# Designing a minibinder against a bacterial phosphodiesterase

A tryptophan on a proline-rich loop is the landmark of this site, which also includes a helix bearing acidic side chains. The target is a bacterial 3',5'-cyclic-nucleotide phosphodiesterase, and the binder is a helical protein of 88 residues. All structures and outcomes here are computed, not measured.

Target sequence: MKLTVLGCSGGIGSGRHTTCLMVDDDVLIDVGTGVTTLDFDALRRIDHVFLTHAHLDHILGLPLLLDSVGEQRASPVIVHALPEVLAVLEKHLFNWQLWPDFREIPSPDAPWLRFEALQYGQACELGARRFESLPVNHVVPACGYRVAVPAGSLVFSGDTTRSEAFVAALNAIPDLRHLIIETSFENALADVARASRHHWPESLAADLAGLACAPEIWITHLKPGNETAIMDELRAALPQSRLAALAQGQVLEISA

Starting binder: RELTIKEQQYQAYWLRGLTAFNRAVRRDAEVRAQLGAEGRDIARRVAAILALDLDDIDLDELAALYAEYRSYRNRNPSLARLINRYSQ

Predicted complex (target, then binder):
Amino acid sequence: MKLTVLGCSGGIGSGRHTTCLMVDDDVLIDVGTGVTTLDFDALRRIDHVFLTHAHLDHILGLPLLLDSVGEQRASPVIVHALPEVLAVLEKHLFNWQLWPDFREIPSPDAPWLRFEALQYGQACELGARRFESLPVNHVVPACGYRVAVPAGSLVFSGDTTRSEAFVAALNAIPDLRHLIIETSFENALADVARASRHHWPESLAADLAGLACAPEIWITHLKPGNETAIMDELRAALPQSRLAALAQGQVLEISA
Amino acid sequence: RELTIKEQQYQAYWLRGLTAFNRAVRRDAEVRAQLGAEGRDIARRVAAILALDLDDIDLDELAALYAEYRSYRNRNPSLARLINRYSQ
Repeated sequence: MKLTVLGCSGGIGSGRHTTCLMVDDDVLIDVGTGVTTLDFDALRRIDHVFLTHAHLDHILGLPLLLDSVGEQRASPVIVHALPEVLAVLEKHLFNWQLWPDFREIPSPDAPWLRFEALQYGQACELGARRFESLPVNHVVPACGYRVAVPAGSLVFSGDTTRSEAFVAALNAIPDLRHLIIETSFENALADVARASRHHWPESLAADLAGLACAPEIWITHLKPGNETAIMDELRAALPQSRLAALAQGQVLEISA
Repeated sequence: RELTIKEQQYQAYWLRGLTAFNRAVRRDAEVRAQLGAEGRDIARRVAAILALDLDDIDLDELAALYAEYRSYRNRNPSLARLINRYSQ
């Protein structure tokens, strides 16, 4: 299993792309501006999308992806998310005002888009890959995702602040190899981070103190312009952890 | 008659698909070589409907023709890959 980082920034500017992770050649986790780095052949191969939540920087590329390649595809793109997230997309995005409802285009019996709810405790199996939603702590309905193959697991937190439920879910994973987890703000902005339910270095360190395993830790969703400051604070707070900033264009692998 | 906003969006997406098919048929000898009798009949009817003024196109006839084209295209995946060269 291969994960390619198409976007991992907490914003845009100076070549930064927002969250879009590609699993192998056929799955996206979130559809931020990073989706725009794919050519048409790669866009056409995307069969499944998993959404962490409905904030615009994680979903804005979805209607554009479908508009670009929907006519060229033989089957719908299937979007997986919590039921509450899918309800937001139906009411506020694919509502014939902001965007046409691609669950009906070009016809309801052969649409470009389908929704499939993925609640906690459910799994989606795509070949040898198992996708599971994980509880997180954000201001809107949100989840993280586990991607499991026989050789190990990768977890992406999505957007979150401190969460006992998330740490407990990580500790239940026997083979965690990679943890992609957000830290959006530096310690000086802890009150902003708390109000928006994002991590700052001290809050992440507090949660990771309860982690029973030692995965590679990849920091994502860094605020543009403050990446070095945030990473310096994280390294000072977590001197024993294997952590690095997630990078646009990076490839993470789990293979036998 | 005046189309609703929703009907206009359906019309636009059906026309986009049929226009790409018509261009592929007109401009690409490989596409023409892969059309069977069914494909040539659909291509003739697509060319005819696209030659009409927009206001003269019957929406139900356009929908039905698009559905026939999609069915034919889905049964002929190597042809579909050729047609994709003309999608915008």

Each mutant is compared with the parent sequence, meaning the best design so far. Mutations always refer to the binder.

## 1. K6Y/Y10N/R16H

With K6Y/Y10N/R16H, the design is far less likely to bind, by the model. All three positions lie on helix 1. In the parent, Lys6 and Tyr10 rest against target Trp96 and engage Glu104, through a salt bridge and hydrogen bonds respectively. Binder Arg16 pairs with target Asp67.

The mutant cannot be placed reliably on the target. Losing positive charge opposite acidic residues while shrinking an aromatic side chain is a plausible cause, though the effects cannot be separated.

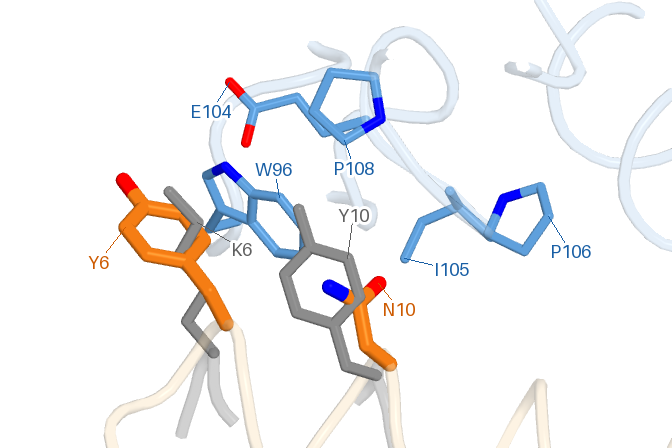
Y10N and K6Y, with old side chains in gray and new ones in orange, beside target Trp96, Glu104, Ile105, Pro106 and Pro108 in blue. These views use one predicted model apiece and draw its polar contacts as dashes; the description keeps to bonds found in a majority of the models.

## 2. Y13F/R16S/Y69L/R70K

Y13F/R16S/Y69L/R70K ranks far worse, and no dependable complex emerges. The parent's Tyr13 nestles among target Pro100, Phe102, Ile105 and Trp112 while hydrogen bonding to Asp67. Phenylalanine lacks the hydroxyl, and serine cannot replace Arg16's salt bridge, so the hold on Asp67 probably suffers.

On binder helix 4, Tyr69 only grazes target Glu71, but Arg70 forms a salt bridge with it and bonds to the backbone of target Glu71 and Arg73. Lysine keeps the charge without arginine's broad array of hydrogen bond donors.

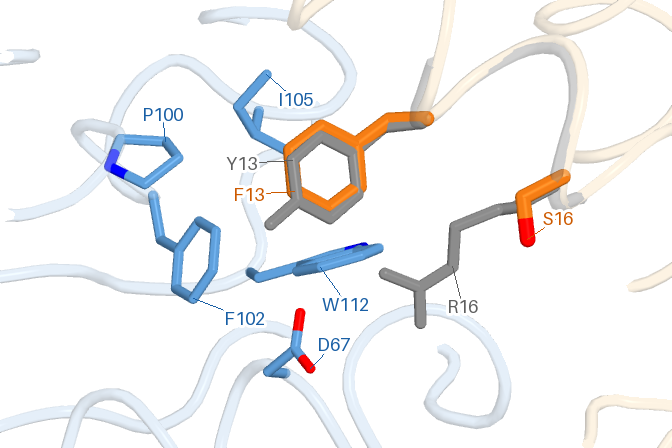
Y13F and R16S with target Asp67, Pro100, Phe102, Ile105 and Trp112.

## 3. T19S/S71D

T19S/S71D is predicted to be harmless, ranking about level with the parent. Position 19 on helix 1 and position 71 on helix 4 make no lasting contact with the target before or after, which may explain why even a new charge is tolerated. The parent sequence stays unchanged.

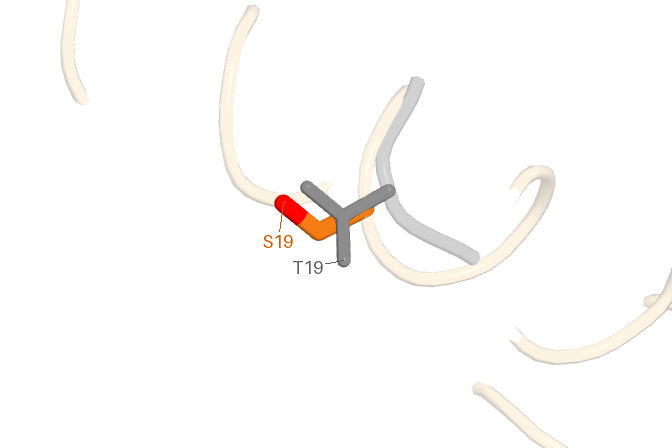
T19S, with no target residue near enough to be drawn.

## 4. Y13R/R73E

Y13R/R73E gives a far poorer predicted binder, with no trustworthy bound structure. Y13R puts a charge where a ring sits in a largely nonpolar pocket. R73E, on helix 4, removes a hydrogen bond donor to the backbone of target Glu71 and Gln72 and brings negative charge toward an acidic surface. Either could contribute.

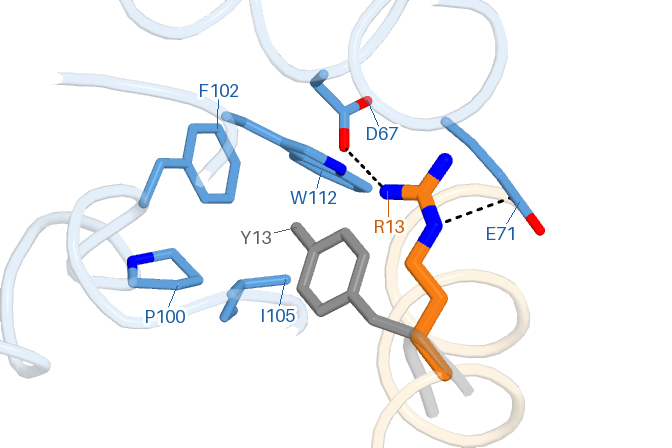
Y13R among target Asp67, Glu71, Pro100, Phe102, Ile105 and Trp112.

## 5. K6L/R70I

The model finds K6L/R70I much less likely to bind and settles on no clear docking arrangement. Both mutations replace a basic side chain with a hydrocarbon, which rules out the salt bridges to target Glu104 and Glu71. The likely lesson is that hydrophobic bulk is a poor substitute for these charge pairs.

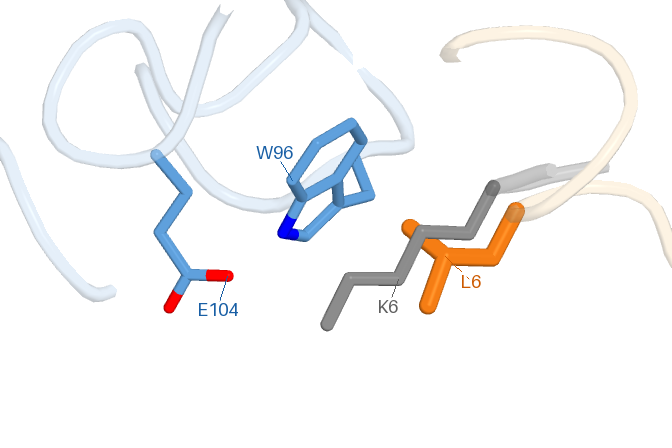
K6L beside target Trp96 and Glu104.

## 6. Y66L/Y69F/R70A/R73E

Y66L/Y69F/R70A/R73E ranks worse. The parent's Tyr66 hydrogen bonds to target Glu71 and lies against both it and Pro106. Leu66 merely brushes Pro106, and the other three new residues on helix 4 make no consistent contact.

Helix 1 stays docked, and its Arg16 picks up a salt bridge to target Glu71. Since a complex survives here with R73E, Y13R becomes the likelier cause of the larger drop in mutant 4.

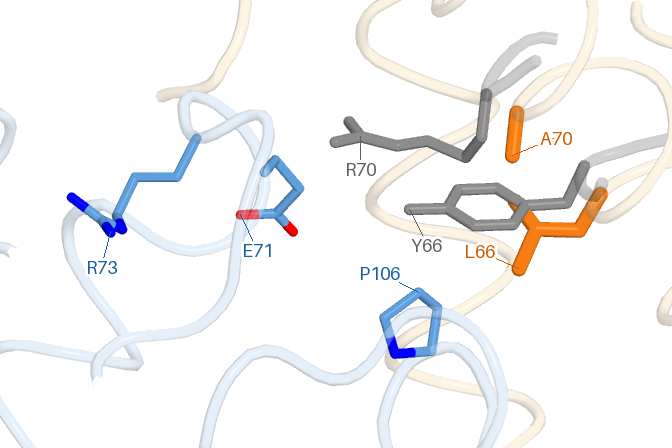
Y66L and R70A near target Glu71, Arg73 and Pro106.

## 7. Y10H/Y13M

Y10H/Y13M is predicted to be very harmful and leaves the binder's placement uncertain. Between them, the parent's two tyrosines cover much of the target loop, including Trp96, Phe102, Ile105 and Pro106, and bond to Glu104 and Asp67. Histidine is smaller and more polar, while methionine has neither ring nor hydroxyl. Together they probably cannot reproduce that mix of packing and hydrogen bonding.

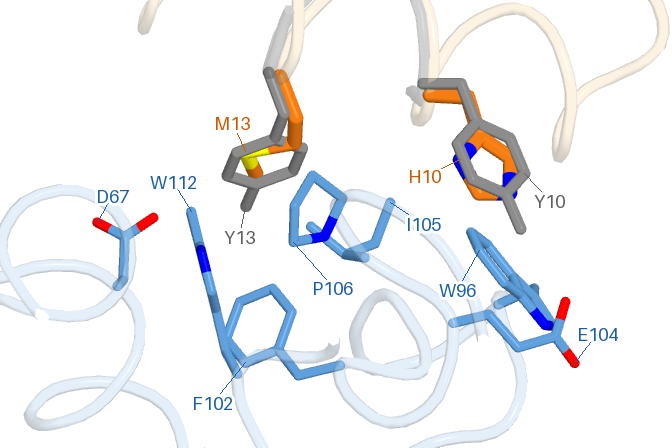
Y10H and Y13M with target Asp67, Trp96, Phe102, Glu104, Ile105, Pro106 and Trp112.

## 8. Y66E/R73V/N74L

Y66E/R73V/N74L is a poorer predicted binder. Glu66 loses the tyrosine's contacts with target Glu71, which it may also repel. Val73 gives up the bonds to the target backbone, and Leu74 loses a faint touch on target Ala74.

Binder Arg70, although unchanged, loses its salt bridge to Glu71, while Arg16 again gains one. The contacts along helix 4 appear to depend on each other.

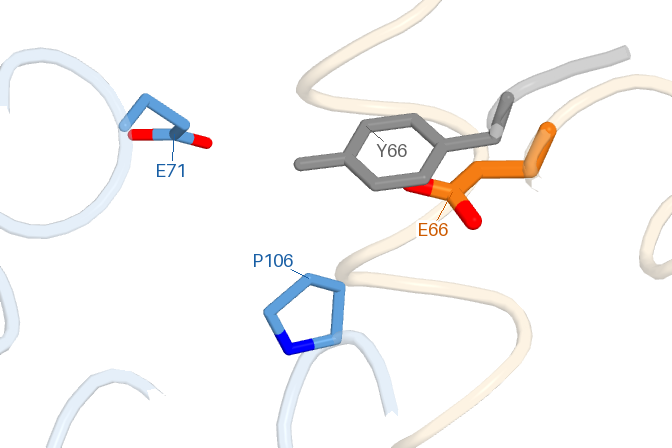
Y66E next to target Glu71 and Pro106.

## 9. Q9N/N76R/S87F

Q9N/N76R/S87F ranks better and becomes the parent sequence. On helix 1, Asn9 sits against target Trp96 and Pro100 just as glutamine does, and loop position 76 has no stable contact either way. On helix 5, Phe87 reaches target Glu71 as well as Gln72, whereas serine meets only Gln72.

The wider packing could explain the gain, though it is not tested alone. Meanwhile, binder Arg73 loses its bond to the backbone of target Glu71.

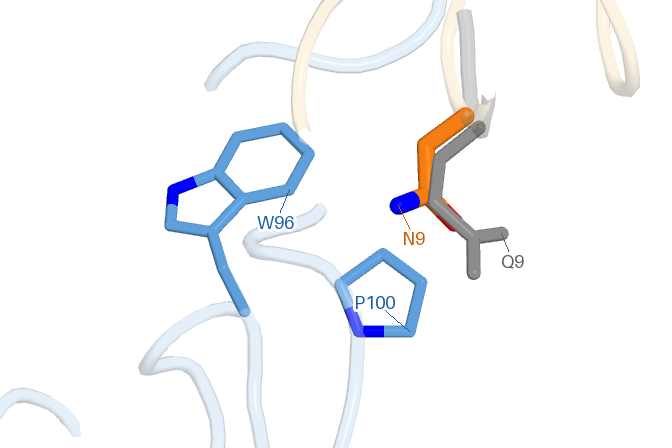
Q9N beside target Trp96 and Pro100.

## 10. N9Y/W14Q

By the model, N9Y/W14Q is more likely to bind, and both helix 1 mutations are carried forward. Tyr9 keeps the same partners, target Trp96 and Pro100, whose rings generally suit an aromatic neighbor. Gln14 retains tryptophan's hydrogen bond to the backbone of target Pro106 and also presses against that residue.

Nearby contacts shift. Binder Tyr10 trades target Pro106 for Pro108 and loses its backbone bond to Glu104, Tyr13 trades Pro100 for Pro106, and Asn74 settles against Ala74. The benefit may come from this overall refitting.

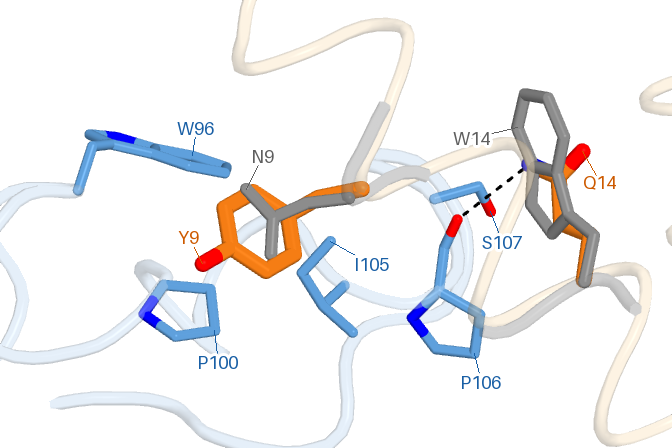
N9Y and W14Q with target Trp96, Pro100, Ile105, Pro106 and Ser107.

## 11. G17Q/Y69I/R70F/N84I

G17Q/Y69I/R70F/N84I ranks far worse. Phe70 finds target Ala74 and Ala110 but forfeits arginine's salt bridge and backbone bonds. On helix 5, Ile84 touches target Arg44 and Gln72 but loses asparagine's bond to the Gln72 backbone. Binder positions 17 and 69 make little contact in either version.

Binder Tyr66 also lets go of target Glu71. The new packing, even with Arg16 bridging to Glu71, apparently cannot repay the loss of this polar network.

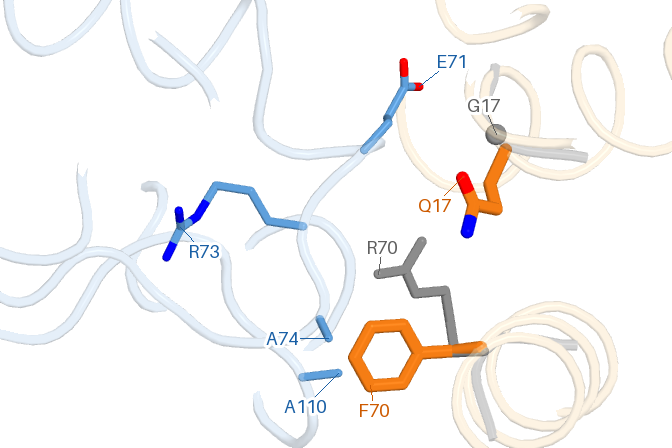
R70F and G17Q near target Glu71, Arg73, Ala74 and Ala110.

## 12. K6P/Y9F/Q14W/Q88H

The combination K6P/Y9F/Q14W/Q88H is predicted to be harmful. Pro6 still meets target Trp96 but has no salt bridge to Glu104, and proline may strain helix 1. Phe9 keeps tyrosine's packing partners. Trp14 keeps the backbone bond but no longer presses on target Pro106, and the neighboring shifts of mutant 10 reverse. At the binder's tail, His88 only skims target Phe40, which Gln88 lies against. Several small losses may be adding up.

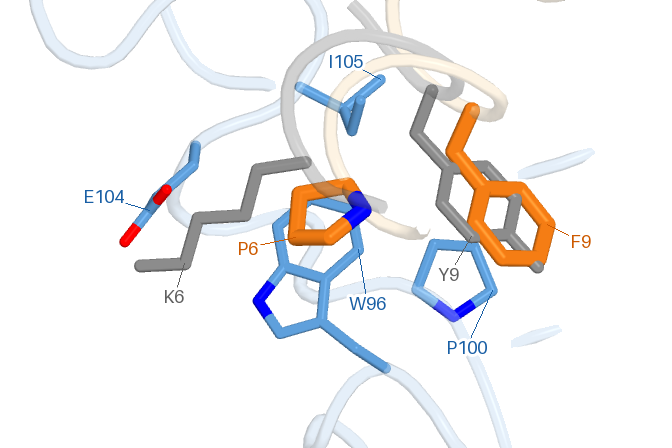
Y9F and K6P beside target Trp96, Pro100, Glu104 and Ile105.

## 13. Q11R/A67R/Y86H/F87Y

Q11R/A67R/Y86H/F87Y is a better predicted binder, and all four mutations join the parent sequence. On helix 4, Arg67 reaches target Asp109 and forms a salt bridge where alanine has no regular partner. This is the most visible explanation, although no variant isolates it.

Tyr87 preserves the packing against target Glu71 and Gln72, and binder positions 11 and 86 remain without steady contacts. Binder Tyr13 also regains target Pro100.

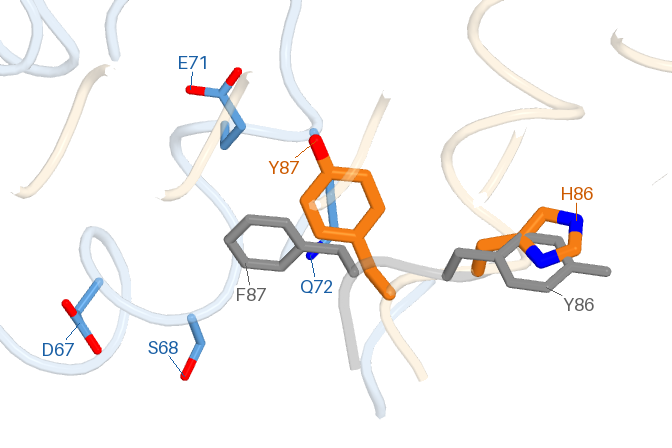
F87Y and Y86H with target Asp67, Ser68, Glu71 and Gln72.

## 14. Y66F/R73V/Y87F

Y66F/R73V/Y87F ranks worse. Phe66 still lies against target Glu71 and Pro106 but lacks the hydroxyl that bonds to Glu71. Val73 drops the backbone bond to target Gln72, and Phe87 now touches only Gln72. Binder Gln14 also loses its packing against Pro106.

Binder Tyr69 gains a hydrogen bond to Glu71, seemingly too little to compensate. Because Phe87 appears in an earlier improvement, positions 66 and 73 are the stronger suspects.

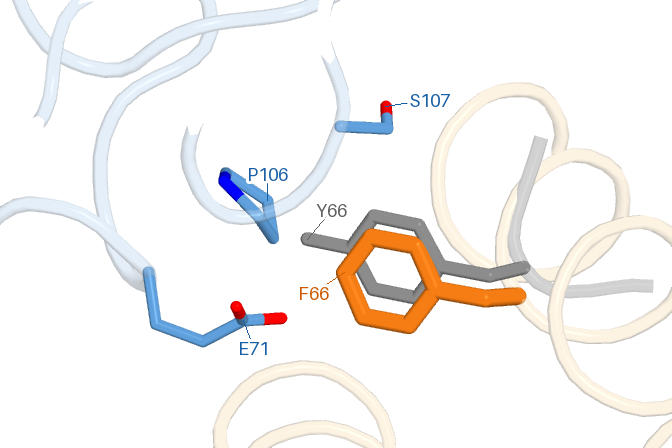
Y66F near target Glu71, Pro106 and Ser107.

## What this target wants

The best design is mutant 13, which ranks far better than the start and has a confidently predicted interface. Relative to the start, it carries Q9Y/Q11R/W14Q/A67R/N76R/Y86H/S87Y.

Final binder: RELTIKEQYYRAYQLRGLTAFNRAVRRDAEVRAQLGAEGRDIARRVAAILALDLDDIDLDELAALYREYRSYRNRRPSLARLINRHYQ

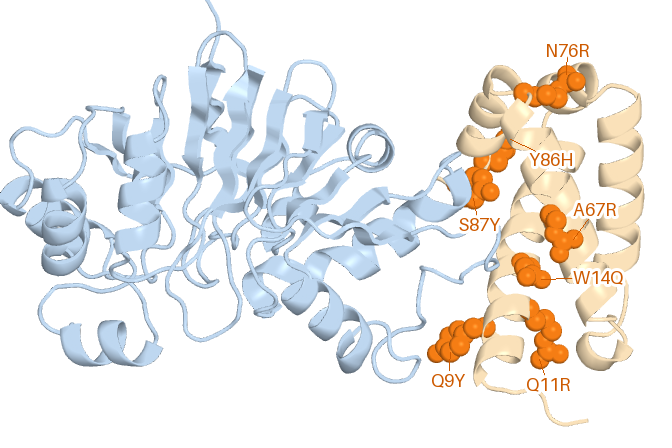
The final complex, with the target in pale blue, the binder in pale orange and side chains that differ from the start as orange spheres.

On binder helix 1, the predictions favor tyrosines at 9, 10 and 13 against the target's proline-rich loop, with the latter two also bonding to Glu104 and Asp67. Glutamine at 14 fits against target Pro106. Around these, the favored design matches basic side chains to target acids: Lys6 to Glu104, Arg16 to Asp67, Arg67 to Asp109 and Arg70 to Glu71.

Facing target Glu71 and Gln72, the model prefers hydrogen bond donors, namely Tyr66, Arg73 and Asn84, alongside an aromatic ring at 87. Since every mutant combines mutations, these individual preferences are inferences. Overall, the predictions argue against removing the rings at 10 and 13, placing acids at 66 or 73, and trading salt bridges or hydrogen bonds for purely hydrophobic contact.